# Shaping a minibinder against universal stress protein UspA

The target is UspA from Halobacteriales: MCLLGEYCCMTTYLVGTDGLETSAALSEYLGETVREGDVVHVVCALGPTPEQAEIDRGEEAIAVFADGLGDRISVEHHRPIRSTPPARELLITAREVDADRIVVGLRQHSRTERVISGSTAQDVLKNADRPVVAVPLDAA

The starting design is a 65-residue minibinder: PRAPFVIVVGEDYDYEEAFKAFREFYEEEVENGDDEEVREQYLEVLEIIRERIEERRAEAAEAAN

A model of the two together, with the target as the first chain:
């Protein structure tokens, strides 16, 4: 008998974030879902020419997951530095890490933050070959 | 109220259930909002789910031949 409920049930998540607000919403969802031993890979889409301040904010956004999920979860980050669209980066990284699920946000209210718009989620949903979790954002 | 969706892109998932849940969320949390762009995005997700179901069934039917 495999001890699936305790150890063999490791799930690998790939999460797309573009900032602290998105990270907070997705981390809240994951906190209710992940179990000890799960792995969370975080992709922070910084755009085609990230400056140091953008890189630092990306690291801060990723840190939200480590803080929110605790030490029981492995959190790895990916910072693409090419001009590849965010959805494509998520799909490529998901295959690279063999993710069990992709987690993306869906806006409930429009913002000027284009990287995390509904078009990213649409593109992931259209092209993904694995489960996609869409989490409504804008919890305030 | 906020409920996460699981939209499963796979052959074993009940897309009809996913479609109903996502539409219910749209009607409760998004439809009455003041942002047309967001409404269009959610409606487009519903259409993506429907198209995916149709495509999978068509592919399965051809493979059976």
């Amino acid at each position: 008998m495999c001890l699936l409920g305790e150890y063999c049930c490791m799930t690998t998540y790939l999460v797309g974030t573009d900032g602290l607000e998105t990270s907070a919403a997705l981390s809240e969802y994951l906190g209710e879902t992940v179990r000890e031993g799960d792995v969370v890979h975080v992709v922070c889409a910084l755009g085609p020419t990230p400056e140091q301040a953008e890189i630092d904010r990306g690291e801060e956004a990723i840190a939200v997951f480590a803080d929110g999920l605790g030490d029981r979860i492995s959190v790895e980050h990916h910072r693409p530095i090419r001009s590849t669209p965010p959805a494509r980066e998520l799909l490529i990284t998901a295959r690279e890490v063999d993710a069990d699920r992709i987690v993306v946000g869906l806006r409930q209210h429009s913002r000027t933050e284009r990287v995390i718009s509904g078009s990213t989620a649409q593109d992931v949903l259209k092209n993904a070959d694995r489960p996609v979790v869409a989490v409504p954002l804008d919890a305030a | 109220p906020r409920a996460p969706f699981v939209i499963v892109v796979g052959e074993d998932y009940d897309y009809e259930e996913a479609f109903k849940a996502f539409r219910e969320f749209y009607e409760e949390e998004v439809e009455n909002g003041d942002d047309e762009e967001v409404r269009e995005q959610y409606l487009e997700v519903l259409e993506i789910i429907r198209e995916r179901i149709e495509e999978r069934r068509a592919e399965a039917a051809e493979a059976a031949n």

The site combines a strand edge, a helix face and a loop. Binder F5 and I7 pair with the target strand through backbone hydrogen bonds to A134 and V132. The binder's second helix lies along target Q122, L125 and K126 and reaches the loop from R107 to S110, while its first helix places aromatic rings against target L106, Q108 and P136.

All structures and outcomes here are computational predictions rather than measurements, and real binding may differ. Each design adds substitutions to the baseline, the best binder so far, and is compared with it.

## 1. F25A+D35P+Q41I

The predicted effect of F25A+D35P+Q41I is negative. In the baseline, F25 rests against target Q108 and P136, D35 hydrogen-bonds to the backbone of target S110, and Q41 bonds to target S119 and Q122. The variant cannot be placed reliably, but losing a ring and two polar side chains plausibly removes support across the site.

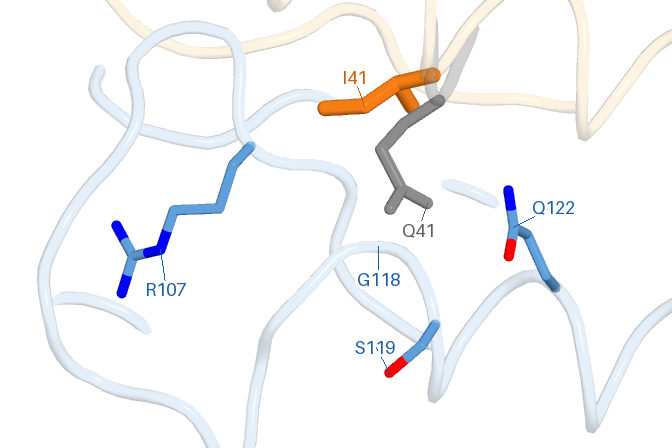
Q41I is overlaid on the earlier pose near target G118, S119 and Q122, with the old side chain gray, the new one orange and target residues blue. These views use one predicted model apiece and draw its polar contacts as dashes; some don't hold up in repeat predictions, and the text doesn't count them.

## 2. I7L+Q41K

I7L+Q41K is inferior by the score. Binder I7 normally pairs with target V132 and leans on L125. Leucine keeps the hydrophobicity but changes the branching, and lysine cannot accept hydrogen bonds as the Q41 amide can. Either could matter, as the new arrangement is uncertain.

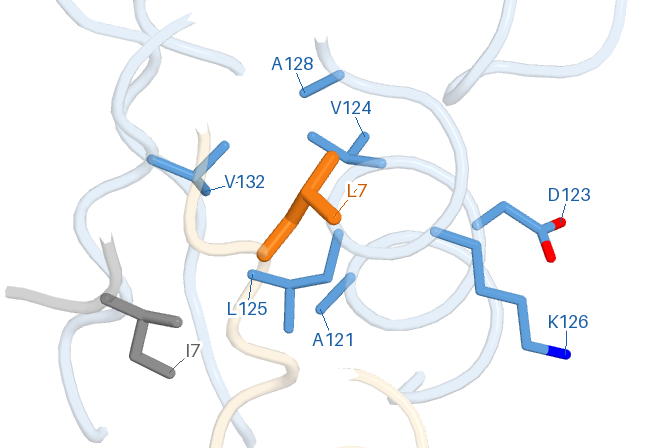
I7L is overlaid on the earlier pose near target L125 and V132.

## 3. F25K+E44L

F25K+E44L has a negative predicted effect. Lysine brings a charge where a ring covers target P136, and leucine cannot keep the hydrogen bond from binder E44 to target Q122. Without a dependable pose, both remain possible causes.

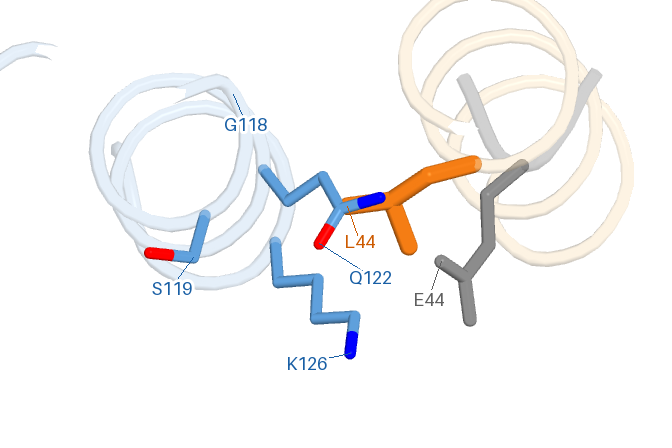
E44L is overlaid on the earlier pose near target Q122 and K126.

## 4. I7F+F22L

With I7F+F22L, the predicted effect is about neutral, and the baseline stays. Binder I7 and F22 contact target L125 and L106, respectively. Both positions remain hydrophobic, which may explain the tolerance, although the new contacts are unresolved.

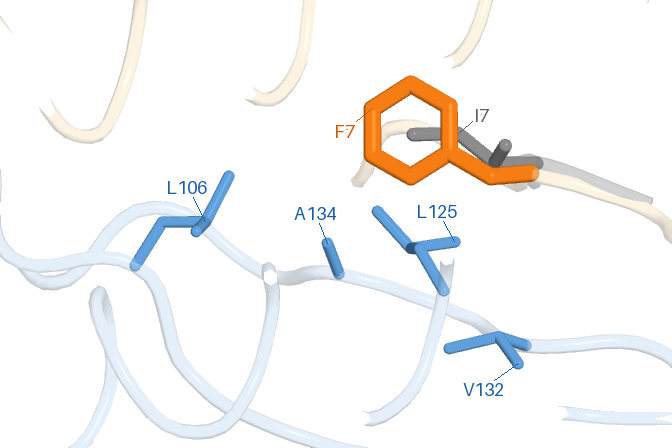
I7F is shown with target L106, L125, V132 and A134.

## 5. F5W+Y42M

By the score, F5W+Y42M is inferior. Binder F5 sits against target P136, while Y42 lies on target L106 and R107 and hydrogen-bonds to their backbone. No trustworthy pose emerges, but tryptophan may crowd the strand, and methionine lacks the tyrosine's ring and hydroxyl.

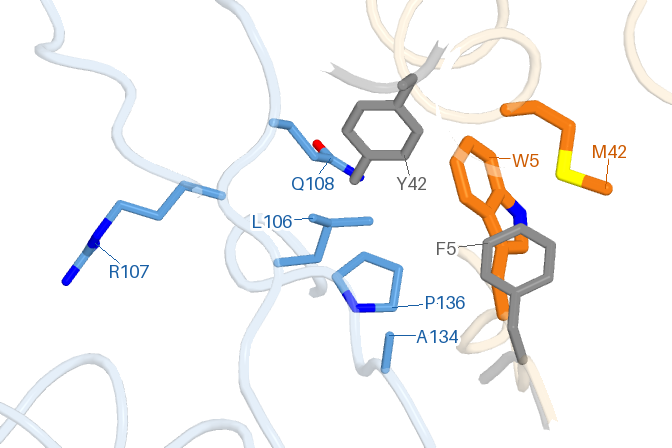
F5W+Y42M is shown with target L106, R107, A134 and P136.

## 6. P1S+P4A+V38A

P1S+P4A+V38A is superior by the score and becomes the baseline. Binder S1 only grazes target E32, A4 keeps the contact with target Y29, and A38 sits against target R107 and Q108, where valine meets Q108 through S110.

Binder R2, itself unchanged, gains contacts with target A25 and V135, including a hydrogen bond to the A25 backbone, while binder Y42 loses its bond to target R107. Removing two prolines may free the N-terminus to settle onto the target, though V38A could also contribute.

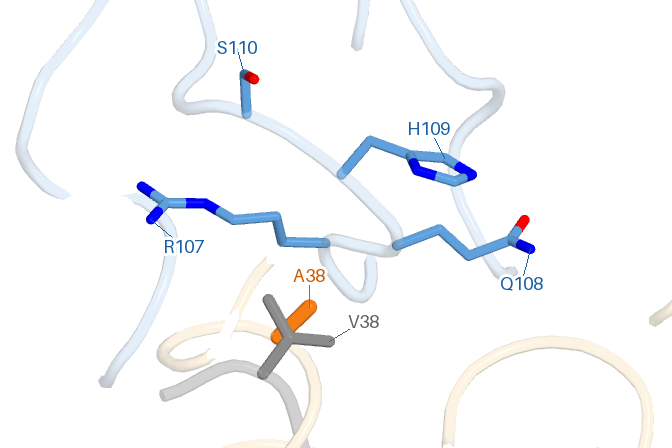
V38A is shown with target R107, Q108, H109 and S110.

## 7. V30N+E37H

The predicted effect of V30N+E37H is strongly negative. Binder V30 hardly reaches target Q108, but E37 forms a salt bridge with target R107, which a mostly neutral histidine would replace poorly. Asparagine also favors helices weakly. Both explanations are tentative, since the variant has no reliable placement.

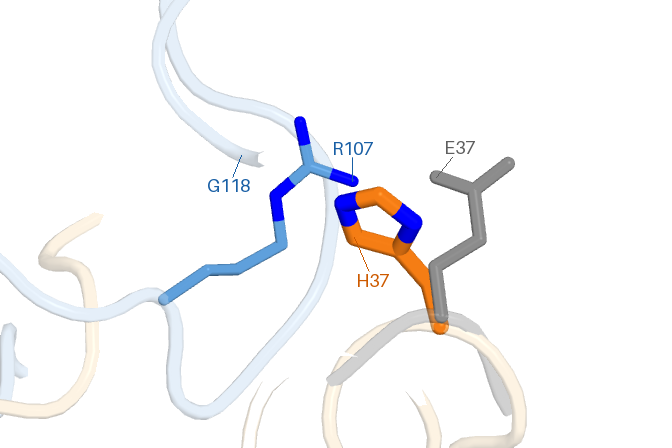
E37H is overlaid on the earlier pose near target R107 and G118.

## 8. A38G+I48L

A38G+I48L is far inferior by the score. Both positions lie in the binder's second helix, A38 against target R107 and Q108, and I48 against target Q122, L125 and K126. The new geometry is uncertain, but glycine may loosen the helix, and leucine may fit the target's helix face less well.

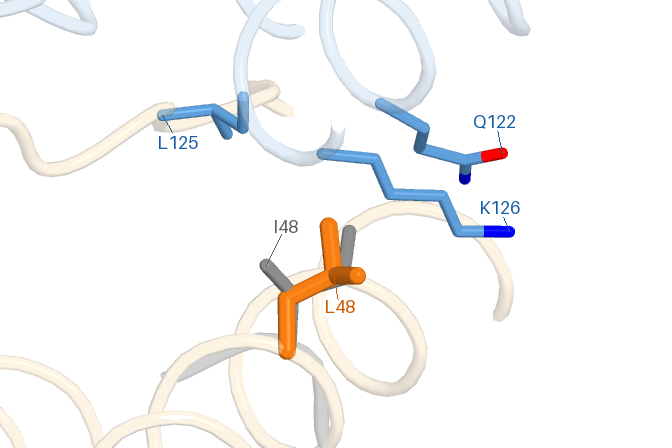
I48L is overlaid on the earlier pose near target Q122, L125 and K126.

## 9. R2T+F25Y+R52K

For R2T+F25Y+R52K, the predicted effect is negative. Binder R2 makes a salt bridge with target E28 and bonds to the backbone of A25 and P136, whereas the short threonine simply rests on target Y29. Binder K52 loses arginine's hydrogen bond to the target L125 backbone, and Y25 keeps target P136 but not Q108. Elsewhere, binder Y42 gains contact with target P136, and binder V9 leaves target D129. The lost arginine bonds are a likely cost.

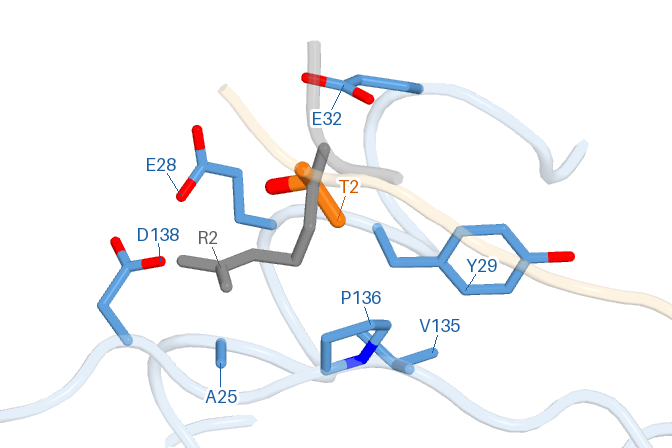
R2T is shown with target A25, E28, Y29 and P136.

## 10. S1D+V6I+F25L

S1D+V6I+F25L has a large negative predicted effect. Binder S1 and V6 make only glancing contacts, with target E32 and the region around V132, respectively. Aspartate might repel target E32, and leucine lacks the flat face that binder F25 offers target P136. The pose is too uncertain to distinguish these ideas.

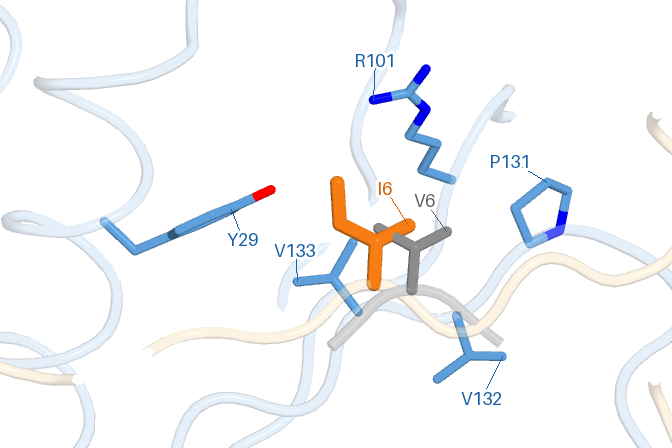
V6I is shown with target R101, P131, V132 and V133.

## 11. F5E+D34L+I48E

By the score, F5E+D34L+I48E is far inferior. Binder D34 has no stable contact, but F5 and I48 cover target P136 and L125. Putting carboxylates against these nonpolar surfaces is probably costly, although no dependable structure shows it.

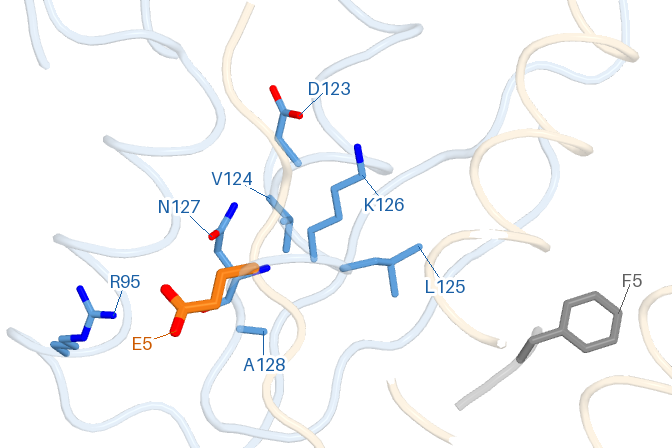
F5E is overlaid on the earlier pose, with target R95 and D123 through A128 drawn.

## 12. A4Y+Y42E

The predicted effect of A4Y+Y42E is strongly negative. Binder A4 lies against target Y29, where a bulky ring may not fit. Binder Y42 covers target L106, R107 and Q108, and glutamate would offer the leucine little nonpolar surface. The variant's own contacts cannot be assigned.

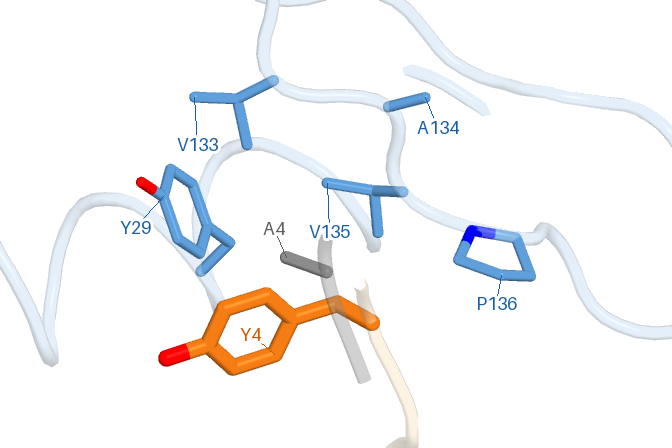
A4Y is shown with target Y29 and V133 through P136.

## 13. V8P+V9A

V8P+V9A has a positive predicted effect, and both substitutions carry forward. In the loop after the binder's strand, P8 gives up valine's contact with target P131, while A9 touches target R130 as well as D129. Binder Y42 also regains its hydrogen bond to the target R107 backbone. Proline may set a favorable turn in the chain, so loop shape could outweigh a lost contact.

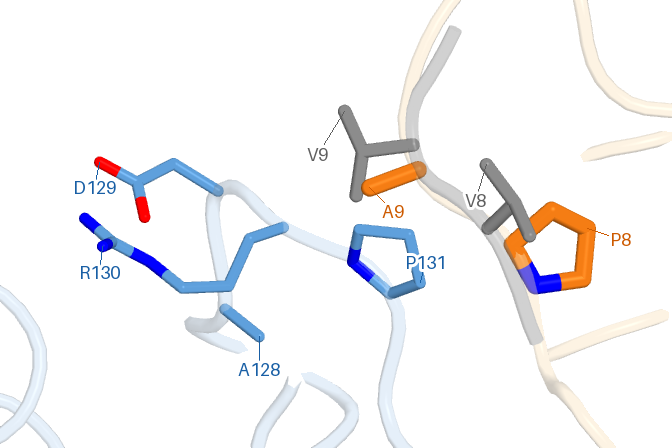
V8P+V9A is shown with target D129, R130 and P131.

## 14. R2S+E37K

R2S+E37K is inferior by the score. Serine merely brushes target E28, losing the salt bridge and hydrogen bonds of binder R2. Lysine at binder position 37 carries the same charge as target R107 and makes no lasting contact. Losing both charge pairs plausibly explains the result.

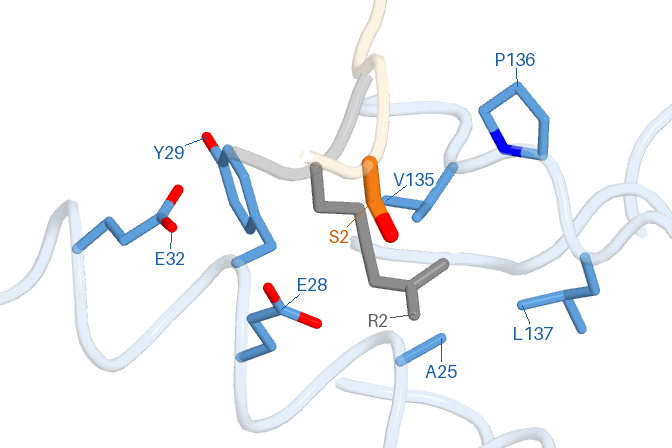
R2S is shown with target A25, E28, E32 and P136.

## 15. D12G+E44D

D12G+E44D is superior by the score and gives the new baseline. Binder position 12 has no steady contact before or after. The shorter D44 still touches target Q122 but loses the salt bridge to K126. The contacts do not explain this gain.

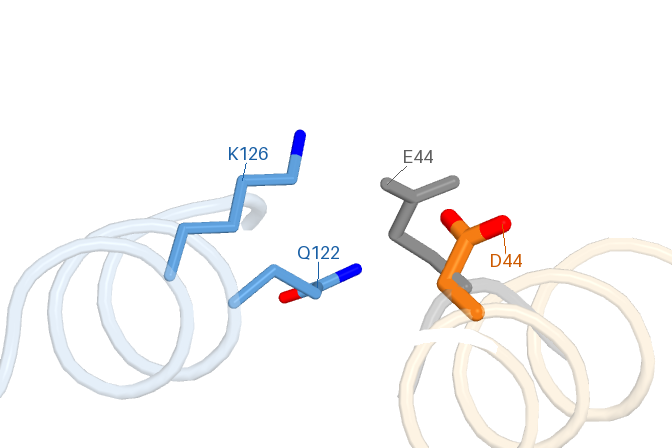
E44D is shown with target Q122 and K126.

## 16. R2T+Y42W

For R2T+Y42W, the predicted effect is strongly negative. Binder T2 keeps a backbone hydrogen bond to target E32 but loses arginine's links to A25, E28 and P136. Binder W42 retains target L106 and adds P136 and a bond to the R107 backbone, while binder Q41 loses its packing against target Q122. Tryptophan's added contacts apparently fail to offset these losses, and its bulk may itself be a cost.

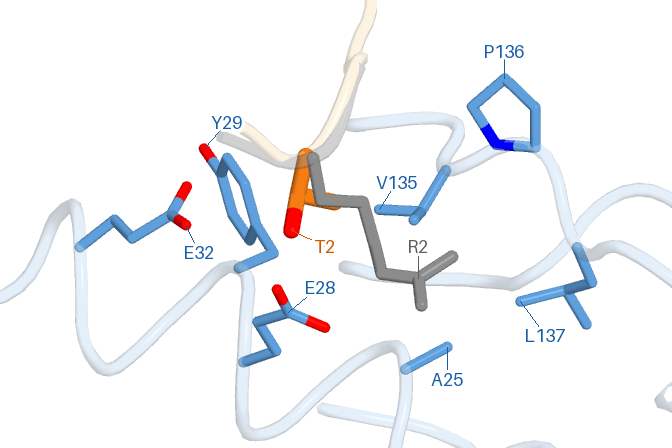
R2T is shown with target E28, Y29, E32 and P136.

## 17. F25Y+N65Q

The predicted effect of F25Y+N65Q is positive, and the pair joins the baseline. Binder Y25 keeps the ring against target P136 and now also touches and hydrogen-bonds to Q108. Binder position 65 stays out of contact, so tyrosine is the likelier contributor. This suggests that the setback in design 9 comes from the substitutions accompanying F25Y.

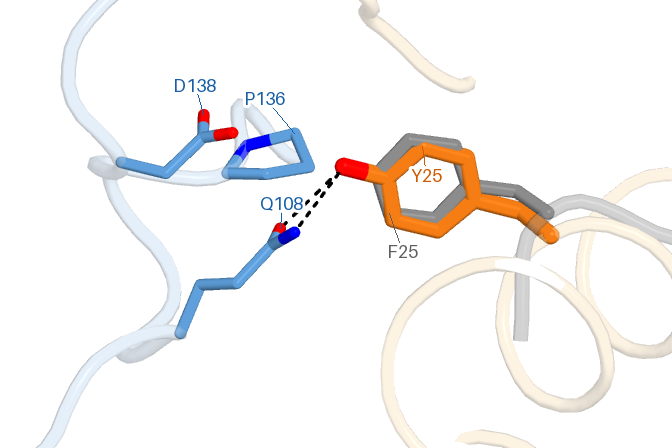
F25Y is shown with target Q108, P136 and D138.

## 18. R2T+V30I

R2T+V30I is far inferior by the score. Threonine contacts target Y29 and E32 in place of arginine's wider network, and binder I30 loses valine's faint contact with target Q108. The losses spread: binder D35 and Q41 give up hydrogen bonds to target S110 and Q122, and binder A38 leaves target Q108. The helices may therefore be shifting as well.

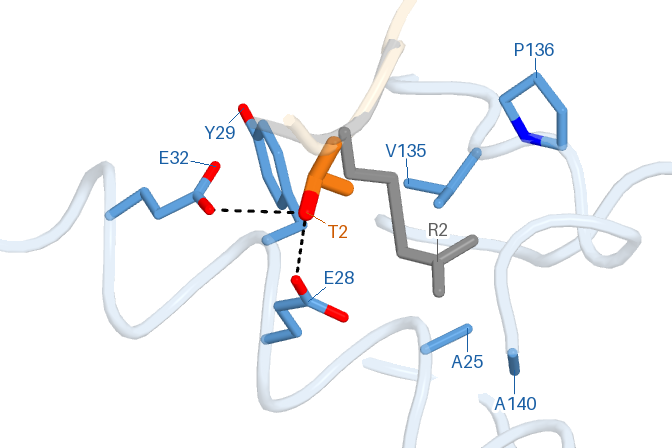
R2T is shown with target A25, E28, Y29 and E32.

## 19. R2T+R52K

R2T+R52K has a large negative predicted effect. Binder T2 bonds to target E32 but has no salt bridge to E28, and binder K52 only skims target L125 and K126, without the backbone hydrogen bond. Lysine preserves charge, so that bond probably depends on arginine's reach and geometry. The costs of the two substitutions cannot be separated.

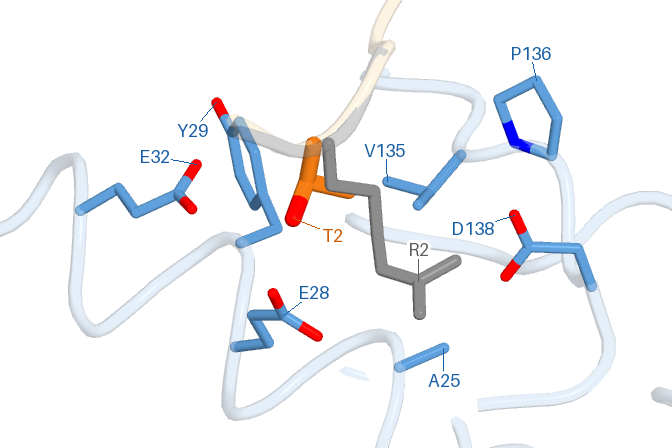
R2T is shown with target E28, Y29, E32 and V135.

## The best design and what the target favors

Design 17 is the best overall, far superior to the start by the score, with a confidently predicted interface. It carries P1S+P4A+V8P+V9A+D12G+F25Y+V38A+E44D+N65Q.

Its sequence is: SRAAFVIPAGEGYDYEEAFKAFREYYEEEVENGDDEEAREQYLDVLEIIRERIEERRAEAAEAAQ

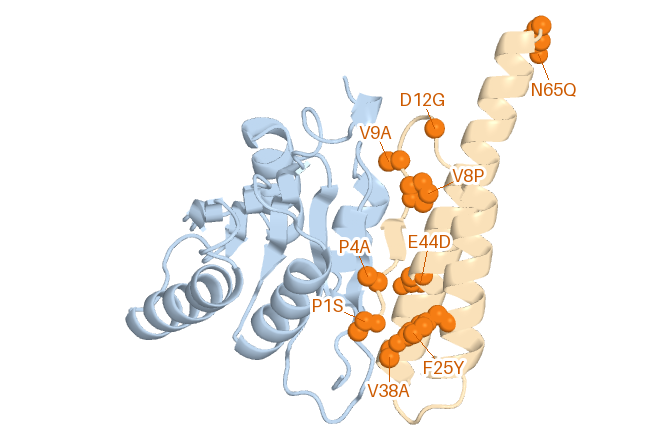
The final complex shows the target in pale blue and the binder in pale orange, with side chains that differ from the start as orange spheres.

The predictions favor a binder strand paired with target V132 and A134, surrounded by nonpolar side chains: binder F5 and Y25 on target P136, binder F22 and Y42 on target L106, and binder I7, V45 and I48 on target L125. The tyrosines supply hydrogen bonds along with their rings.

Around this core, they favor arginine at binder position 2 facing target E28, acidic binder D35 and E37 facing target R107, and hydrogen bonds from binder Q41 and R52 to target Q122 and the L125 backbone. Alanine suits binder positions 4 and 38.

Because the substitutions come in groups, advice on any one position is an inference. Within that limit, the predictions argue against shortening binder R2, removing the negative charge at 37, placing charges at 5, 25, 42 or 48, adding bulk at 4, or putting glycine into the helix at 38.